# Antibody substitutions against a MerR family regulator

The target is a MerR family transcriptional regulator from Commensalibacter: MMTFEMFCLNLPEVTSAEIKIWIENQWLRPQEKDGNYLFQEIDEARVHLIIELRDDLGITEDAMSVVLNLLDQLYTTRRQMKYLCEVIATDHYPDTQQKLRHMMTQQVIVDL

The starting antibody Fv, with its heavy chain (HC) and light chain (LC) each numbered sequentially, is: VH: QITLKESGPTLVKPTQTLTLTCTFSGFSKFDILGEDSWIRQPPGKALEWLASIEFVGYKEYNPSLKSRLTVTKDTSKNQVVLTMTNMDPVDTATYYCARELGPSEVYWGQGTLVTVSS VL: DIQMTQSPSSLSTSVGDRVTITCRASQDVFFLLAWYQQKPGKAPKLLIYDADSLKSGVASRFSGSGSGTDFTFTISSLQPEDVATYFCQQVLYNPLTFGQGTKLEIK

Computed backbone of the complex, before any changes:
Amino acid sequence: MMTFEMFCLNLPEVTSAEIKIWIENQWLRPQEKDGNYLFQEIDEARVHLIIELRDDLGITEDAMSVVLNLLDQLYTTRRQMKYLCEVIATDHYPDTQQKLRHMMTQQVIVDL
Amino acid sequence: QITLKESGPTLVKPTQTLTLTCTFSGFSKFDILGEDSWIRQPPGKALEWLASIEFVGYKEYNPSLKSRLTVTKDTSKNQVVLTMTNMDPVDTATYYCARELGPSEVYWGQGTLVTVSS
Amino acid sequence: DIQMTQSPSSLSTSVGDRVTITCRASQDVFFLLAWYQQKPGKAPKLLIYDADSLKSGVASRFSGSGSGTDFTFTISSLQPEDVATYFCQQVLYNPLTFGQGTKLEIK
């Protein structure tokens, strides 16, 4: 866990002002304890993700909240799917295992 | 053309830290929503997964080696870096990087042999 | 950790023969299994994904089957260029694990 000052020192590619704005926009969501922000490795990874989306992929400020929210939903769903498979595989629920195998082998095509 | 290139030292002394860099070329900037991995293969032995890093920054490590491994990425340089501490002769292997964009879309580097000896 | 056990460990057979390699997972990996070909000094090449799906551009003589814990890889008619080591990989559980490989040679 890092303080705001130490976090900013570890990330020379962003300013402390930028970090404050990103927290205000809820693009970066550090833990808060006793009125102070505490930063973890995942927060550093999030800063690099925002920089990548902005600078390498050209995501505008107006779109950033939408893109970050969609990525969060996508990867949370992926993690939940892996967890469900793990739980089902280690339990004795044969009907559920068969249904999950069937669902995972079906391709889903989104028709727009 | 799509390529992955492992670079770093080919000879390391015991107890030293190994740093390997994977450089990605030929991917479109929108072909980044995937998972990058490091895998090694000791001479004549099975492949062993070491670490992975996803586009959103989530990292996973082989539990048996976790205390020795760090994976990072630098998307502006198209690079993923593996650091492995306290090298030992048993760590002599060919080290590969790989990128998975989906179940059918997996790309491997050519590999780099790292020899650990006095 | 999920142990992936292949059989046989090596195989020597003739051009045109049918080749069968099996892979057993120590627990249920559903269909989340891949088959790779590796030639000496080369990176692994993906042949089969999701247990039975042929990767685009791979010869149709290669196939896979199975689900759960027992998987089979088949070459319907062995060709000279198929001399390689073949191995399975489960892609569901960390740590991701590979079979020890089957070395395929021509008599």

Every structure and effect here comes from computing and comparing predicted complexes, not from measurement.

## The first loop of each chain

Which way does affinity for the target move with LC F31W?

Prediction: Nowhere; it stays about level. The starting design, which is the first template, has no reliable docking position. With tryptophan in CDR-L1, the candidate does settle into one, laying the larger ring against target L100, R101 and M104. These contacts bring no clear advantage, so the template keeps its phenylalanine.

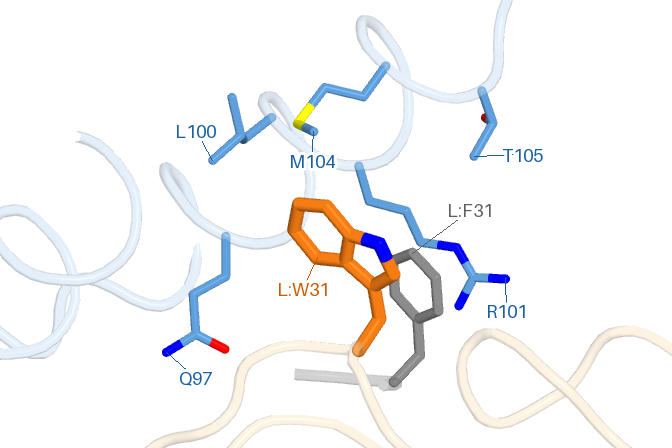
LC F31W is shown near target L100, R101 and M104, with the old side chain in gray, the new one in orange and target residues in blue. Only one of the repeated predictions is pictured each time, with dashes for its possible hydrogen bonds; the discussion ignores those that don't recur across predictions.

What verdict describes the binding consequence of HC I32E?

Prediction: Decline. The substitution puts a negative charge in place of a hydrophobic side chain in CDR-H1. Neither the template nor the candidate docks convincingly, so contacts cannot explain the difference. Isoleucine stays.

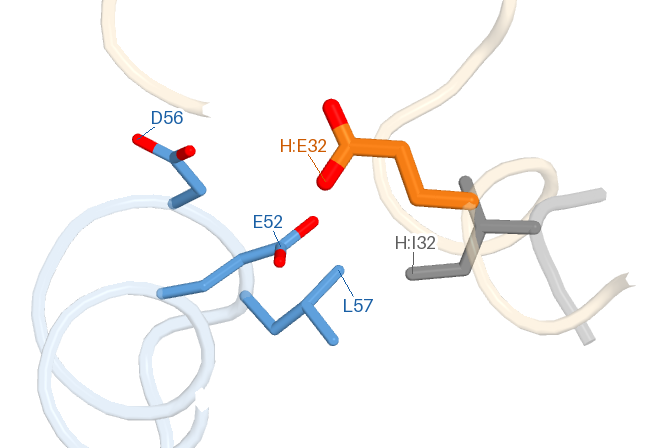
HC I32E is shown with target E52, D56 and L57.

True or false: the LC F30I candidate binds less tightly than the template?

Prediction: False; it is expected to bind more tightly. Where the template has no settled placement, the candidate rests LC I30 against target C85, I88, A89 and Q97, all in helices. A compact, branched side chain probably fits this largely nonpolar patch better than a broad aromatic ring. This candidate becomes the template.

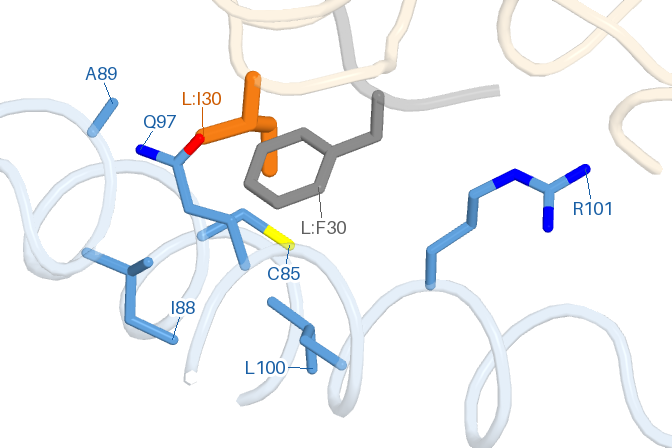
LC F30I is shown with target C85, I88, A89 and Q97.

If you try LC F31N, what outcome for binding do you anticipate?

Prediction: A large decline. In the template, LC F31 lies against target L100 and R101. With asparagine there, the antibody can no longer be placed with confidence. A small polar amide presumably cannot cover a leucine and the carbon stretch of an arginine as a ring does. The substitution is dropped.

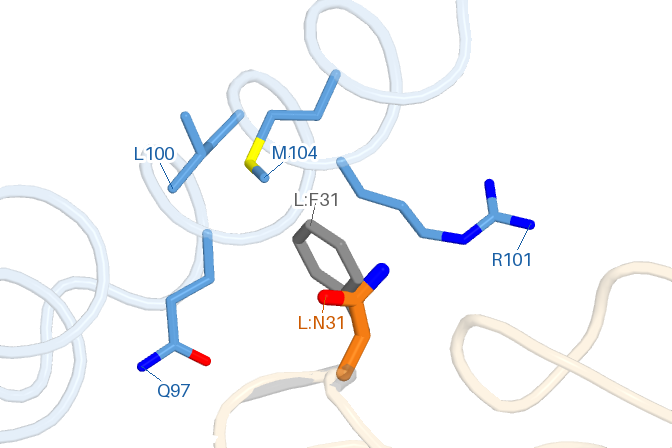
LC F31N is laid onto the template's pose, beside target Q97, L100, R101 and M104.

## The light chain around target C85, and CDR-H2

In which direction does LC L32I move affinity?

Prediction: Downward. LC L32 touches target C85, whereas isoleucine makes no lasting contact with the target. The two side chains are equal in size and similarly hydrophobic, so shape is the likely cause: isoleucine branches closer to the backbone and may not reach the same spot. Leucine stays.

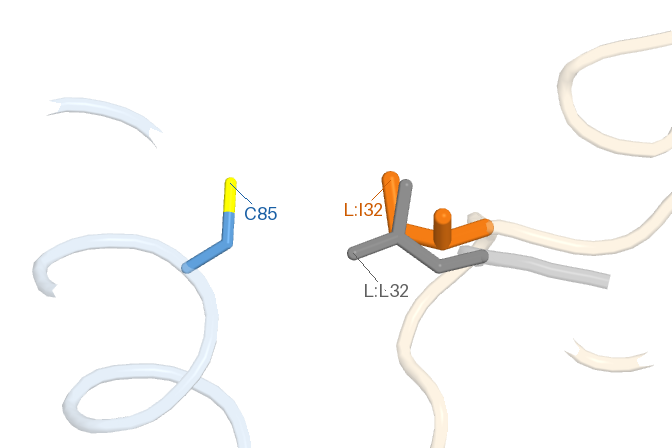
LC L32I is shown with target C85.

What does LC L92Q mean for binding?

Prediction: Decline. LC L92, in CDR-L3, sits against target C85 and E86. Glutamine keeps the C85 contact and hydrogen bonds to that residue's backbone, but gives up E86. Elsewhere, a hydrogen bond forms between HC T75 and target E52, while one between LC D28 and target H92 disappears. The new polar bonds apparently do not repay the loss of leucine's hydrophobic fit, and the template stands.

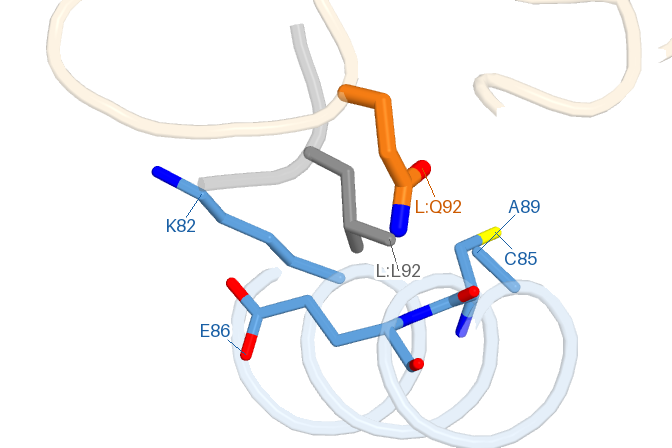
LC L92Q is shown with target K82, C85, E86 and A89.

True or false: HC K59R makes the antibody bind less tightly than the template?

Prediction: False; modelled binding is roughly equal. Lysine at this CDR-H2 position leans on target E41 and forms a salt bridge with it, and arginine does the same. With charge and contacts both preserved, a similar result makes sense. The template retains lysine.

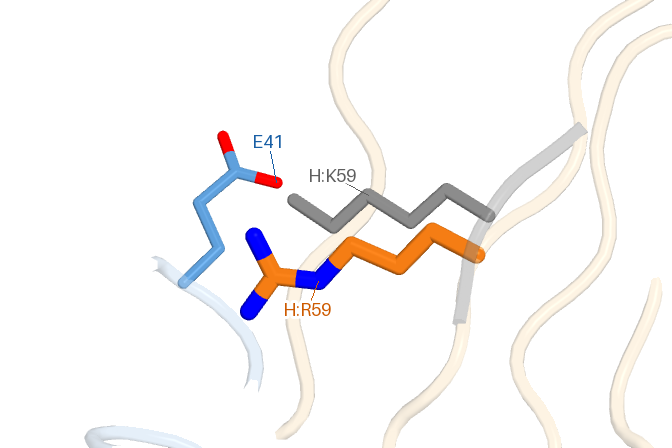
HC K59R is shown with target E41.

What would you expect for binding if you tried LC L92Y?

Prediction: A large decline. Leucine's packing against target C85 and E86 gives way to a complex with no dependable arrangement. There are no new contacts to interpret, but the long, rigid tyrosine may be too bulky for a space that suits leucine. The candidate is set aside.

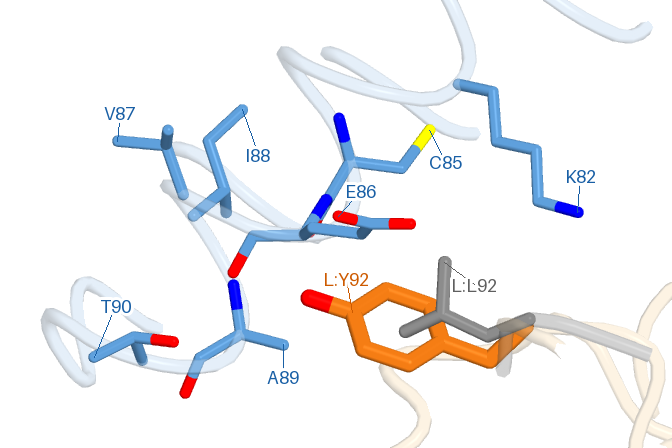
LC L92Y is laid onto the template's pose, near target K82, C85, E86 and A89.

Which way does affinity go with HC K59E?

Prediction: Nowhere; it holds roughly steady. Reversing the charge removes the salt bridge to target E41 and leaves this position without a stable partner. Meanwhile HC Y58 trades target I42 for R79, HC E54 gains a salt bridge to target R79, and HC T75 gains a hydrogen bond to target E52. Either these gains offset the loss or the E41 bridge contributes little. The template is unchanged.

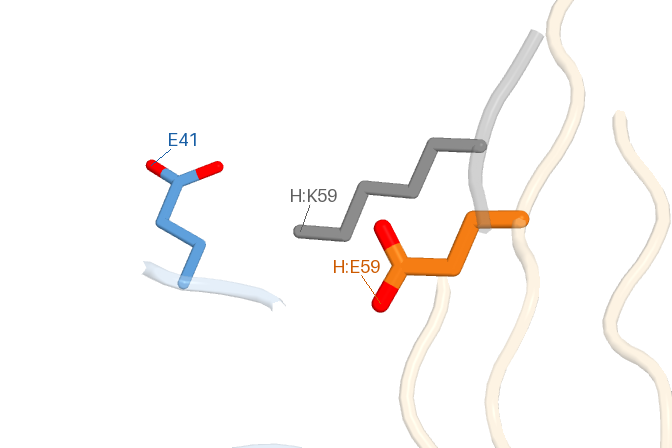
HC K59E is shown with target E41.

## CDR-L1 and CDR-H1 against the target's helices

Which verdict sums up the effect on binding of LC F31W in the current template?

Prediction: Improvement. Phenylalanine contacts target L100 and R101, while tryptophan spans R101 and M104. Its broader ring plausibly lies well along the arginine and the flexible, nonpolar methionine. The same substitution makes little difference in the starting design, which differs only at LC position 30, so its benefit appears to depend on the neighbouring isoleucine. The template now carries both LC F30I and LC F31W.

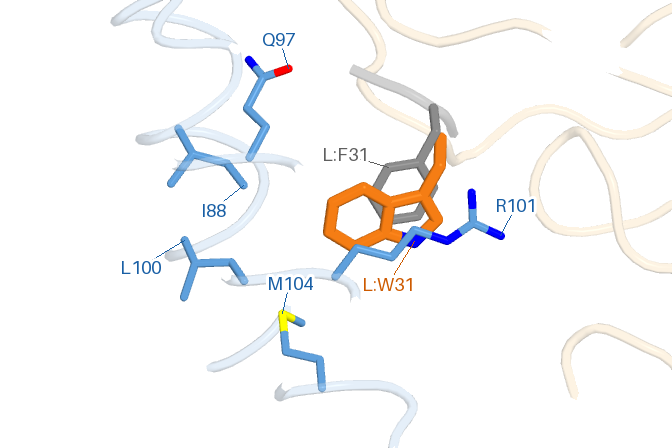
LC F31W is shown with target I88, Q97, L100, R101 and M104.

True or false: the HC G34A candidate holds the target less tightly than the template does?

Prediction: False; its computed binding is tighter. Glycine makes no consistent contact, and alanine only grazes target Y75. The larger changes are nearby in CDR-H1: HC F30 takes over target L57 from HC I32, which now rests on target L71 and forms a backbone hydrogen bond to target Y75. HC Y58 loses its own contact with that tyrosine. Alanine restricts the backbone more than glycine, so it may help mainly by shaping the loop. The substitution joins the template.

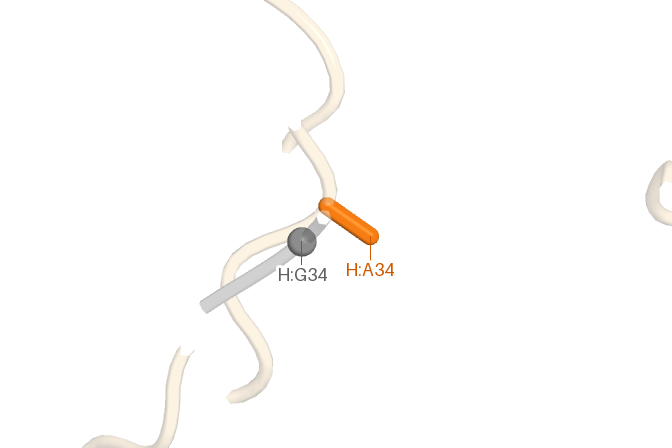
HC G34A is shown alone, with no target residue close enough to be drawn.

## The light chain near target E86, A89 and H92

If you put LC Y93R into the template, what do you anticipate for binding?

Prediction: Essentially no change. Tyrosine at this CDR-L3 position rests on target E86. Arginine keeps that contact and adds a salt bridge to E86, a hydrogen bond to its backbone and another to target T90. HC T75 also meets target D56. The cost of pulling water away from charged groups and fixing a flexible side chain may cancel these gains. Tyrosine stays.

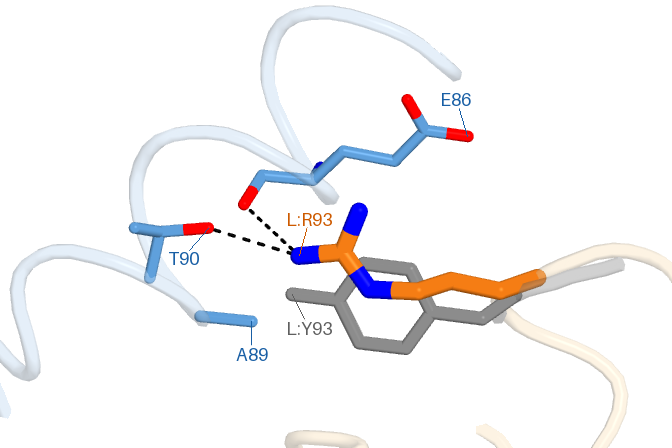
LC Y93R is shown with target E86, A89 and T90.

In which direction does affinity move with LC L92R?

Prediction: Downward, by a wide margin. Arginine hydrogen bonds to the backbone of target E86 but loses leucine's packing against C85 and E86. LC D28 also comes away from target A89 and H92. Like glutamine and tyrosine, arginine seems a poor match for a site that favors a medium-sized nonpolar side chain, despite the acidic residue close by. The template keeps leucine.

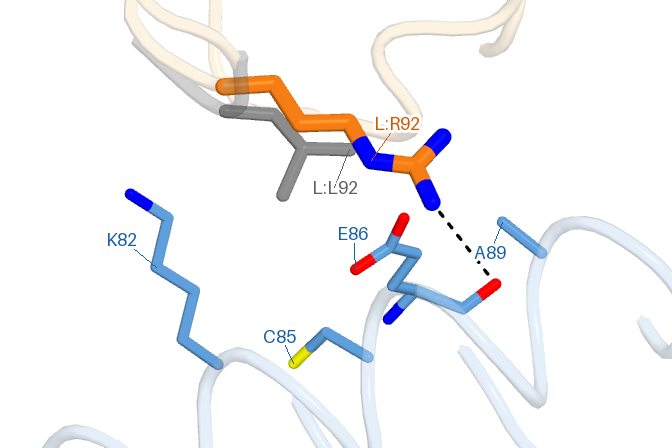
LC L92R is shown with target K82, C85, E86 and A89.

What is the binding consequence of LC Y93F?

Prediction: None. Without its hydroxyl, the ring still lies against target E86 and also reaches A89, while LC I30 loses touch with target I88. The hydroxyl appears dispensable, and the shifts in packing may balance out. The substitution is not carried forward.

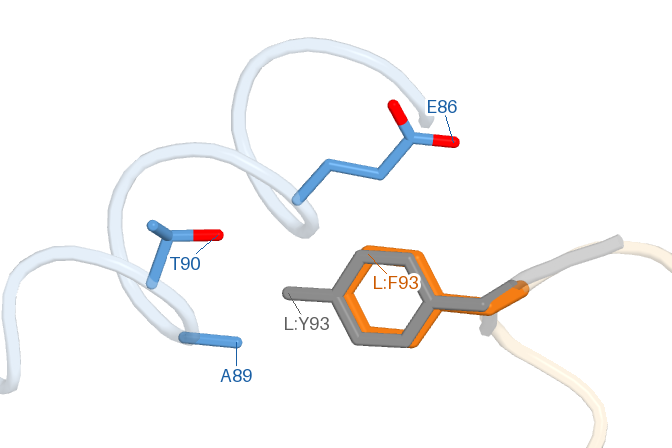
LC Y93F is shown with target E86, A89 and T90.

True or false: the LC D28Q candidate binds less tightly than the template?

Prediction: False; the two are expected to bind about equally. Aspartate in CDR-L1 touches target A89 and H92 and hydrogen bonds to the histidine, which sits in a loop. Glutamine retains only the A89 contact. This suggests that the H92 bond matters little, and that its loss is unlikely to explain the declines with LC L92Q and LC L92R. Aspartate stays.

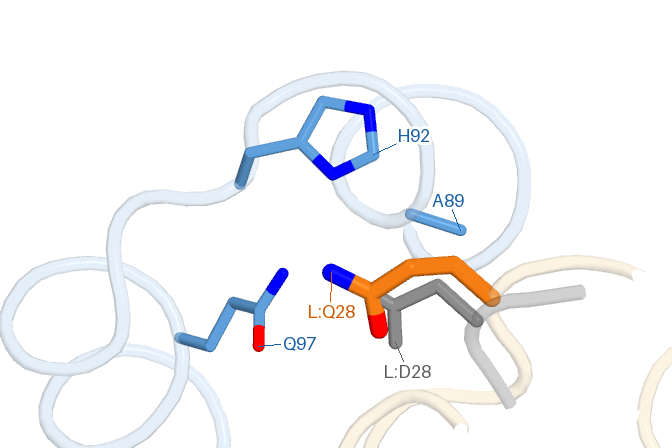
LC D28Q is shown with target A89, H92 and Q97.

## The interface as a whole

The highest-ranked design combines LC F30I, LC F31W and HC G34A: VH: QITLKESGPTLVKPTQTLTLTCTFSGFSKFDILAEDSWIRQPPGKALEWLASIEFVGYKEYNPSLKSRLTVTKDTSKNQVVLTMTNMDPVDTATYYCARELGPSEVYWGQGTLVTVSS VL: DIQMTQSPSSLSTSVGDRVTITCRASQDVIWLLAWYQQKPGKAPKLLIYDADSLKSGVASRFSGSGSGTDFTFTISSLQPEDVATYFCQQVLYNPLTFGQGTKLEIK

It is predicted to bind far better than the starting design, although confidence in its modelled interface is only moderate.

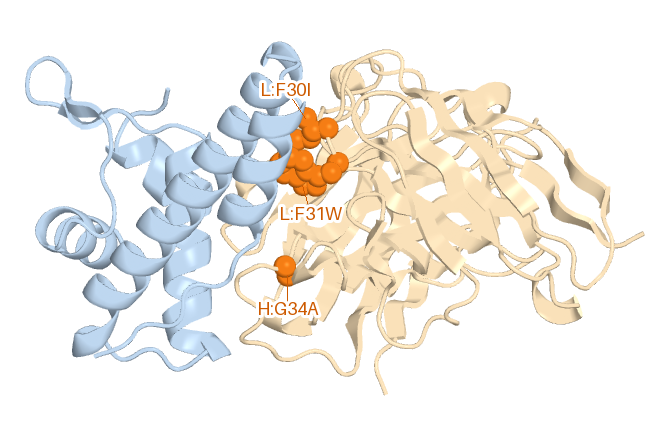
The whole final complex is shown with the target in pale blue, the antibody in pale orange and the side chains that differ from the start as orange spheres.

What does this target want from a binder?

On the light chain, the predictions favor hydrophobic side chains of the appropriate shape against the target's helices. These are a branched LC I30 on target C85, I88, A89 and Q97, a broad LC W31 on target Q97, R101 and M104, and leucines at LC 32 and 92 beside target C85. LC D52 adds a salt bridge to target R101, though no candidate tests it.

On the heavy chain, they favor alanine over glycine at position 34 and, less certainly, isoleucine over glutamate at 32. HC F30, I32, L33, F55 and V56 cover a largely nonpolar surface that includes target L49, L53, L57, L71, L74 and Y75. Salt bridges join HC E54 to target R79 and HC K73 to target E52. Most of these positions are never varied, so their individual worth is unknown.

HC 59, LC 28 and LC 93 tolerate the substitutions tried, with no predicted gain. The changes to avoid are a small polar residue at LC 31, isoleucine at LC 32, and polar, charged or bulky replacements at LC 92. Above all, the predictions favor keeping a close nonpolar fit over trading it for an extra hydrogen bond.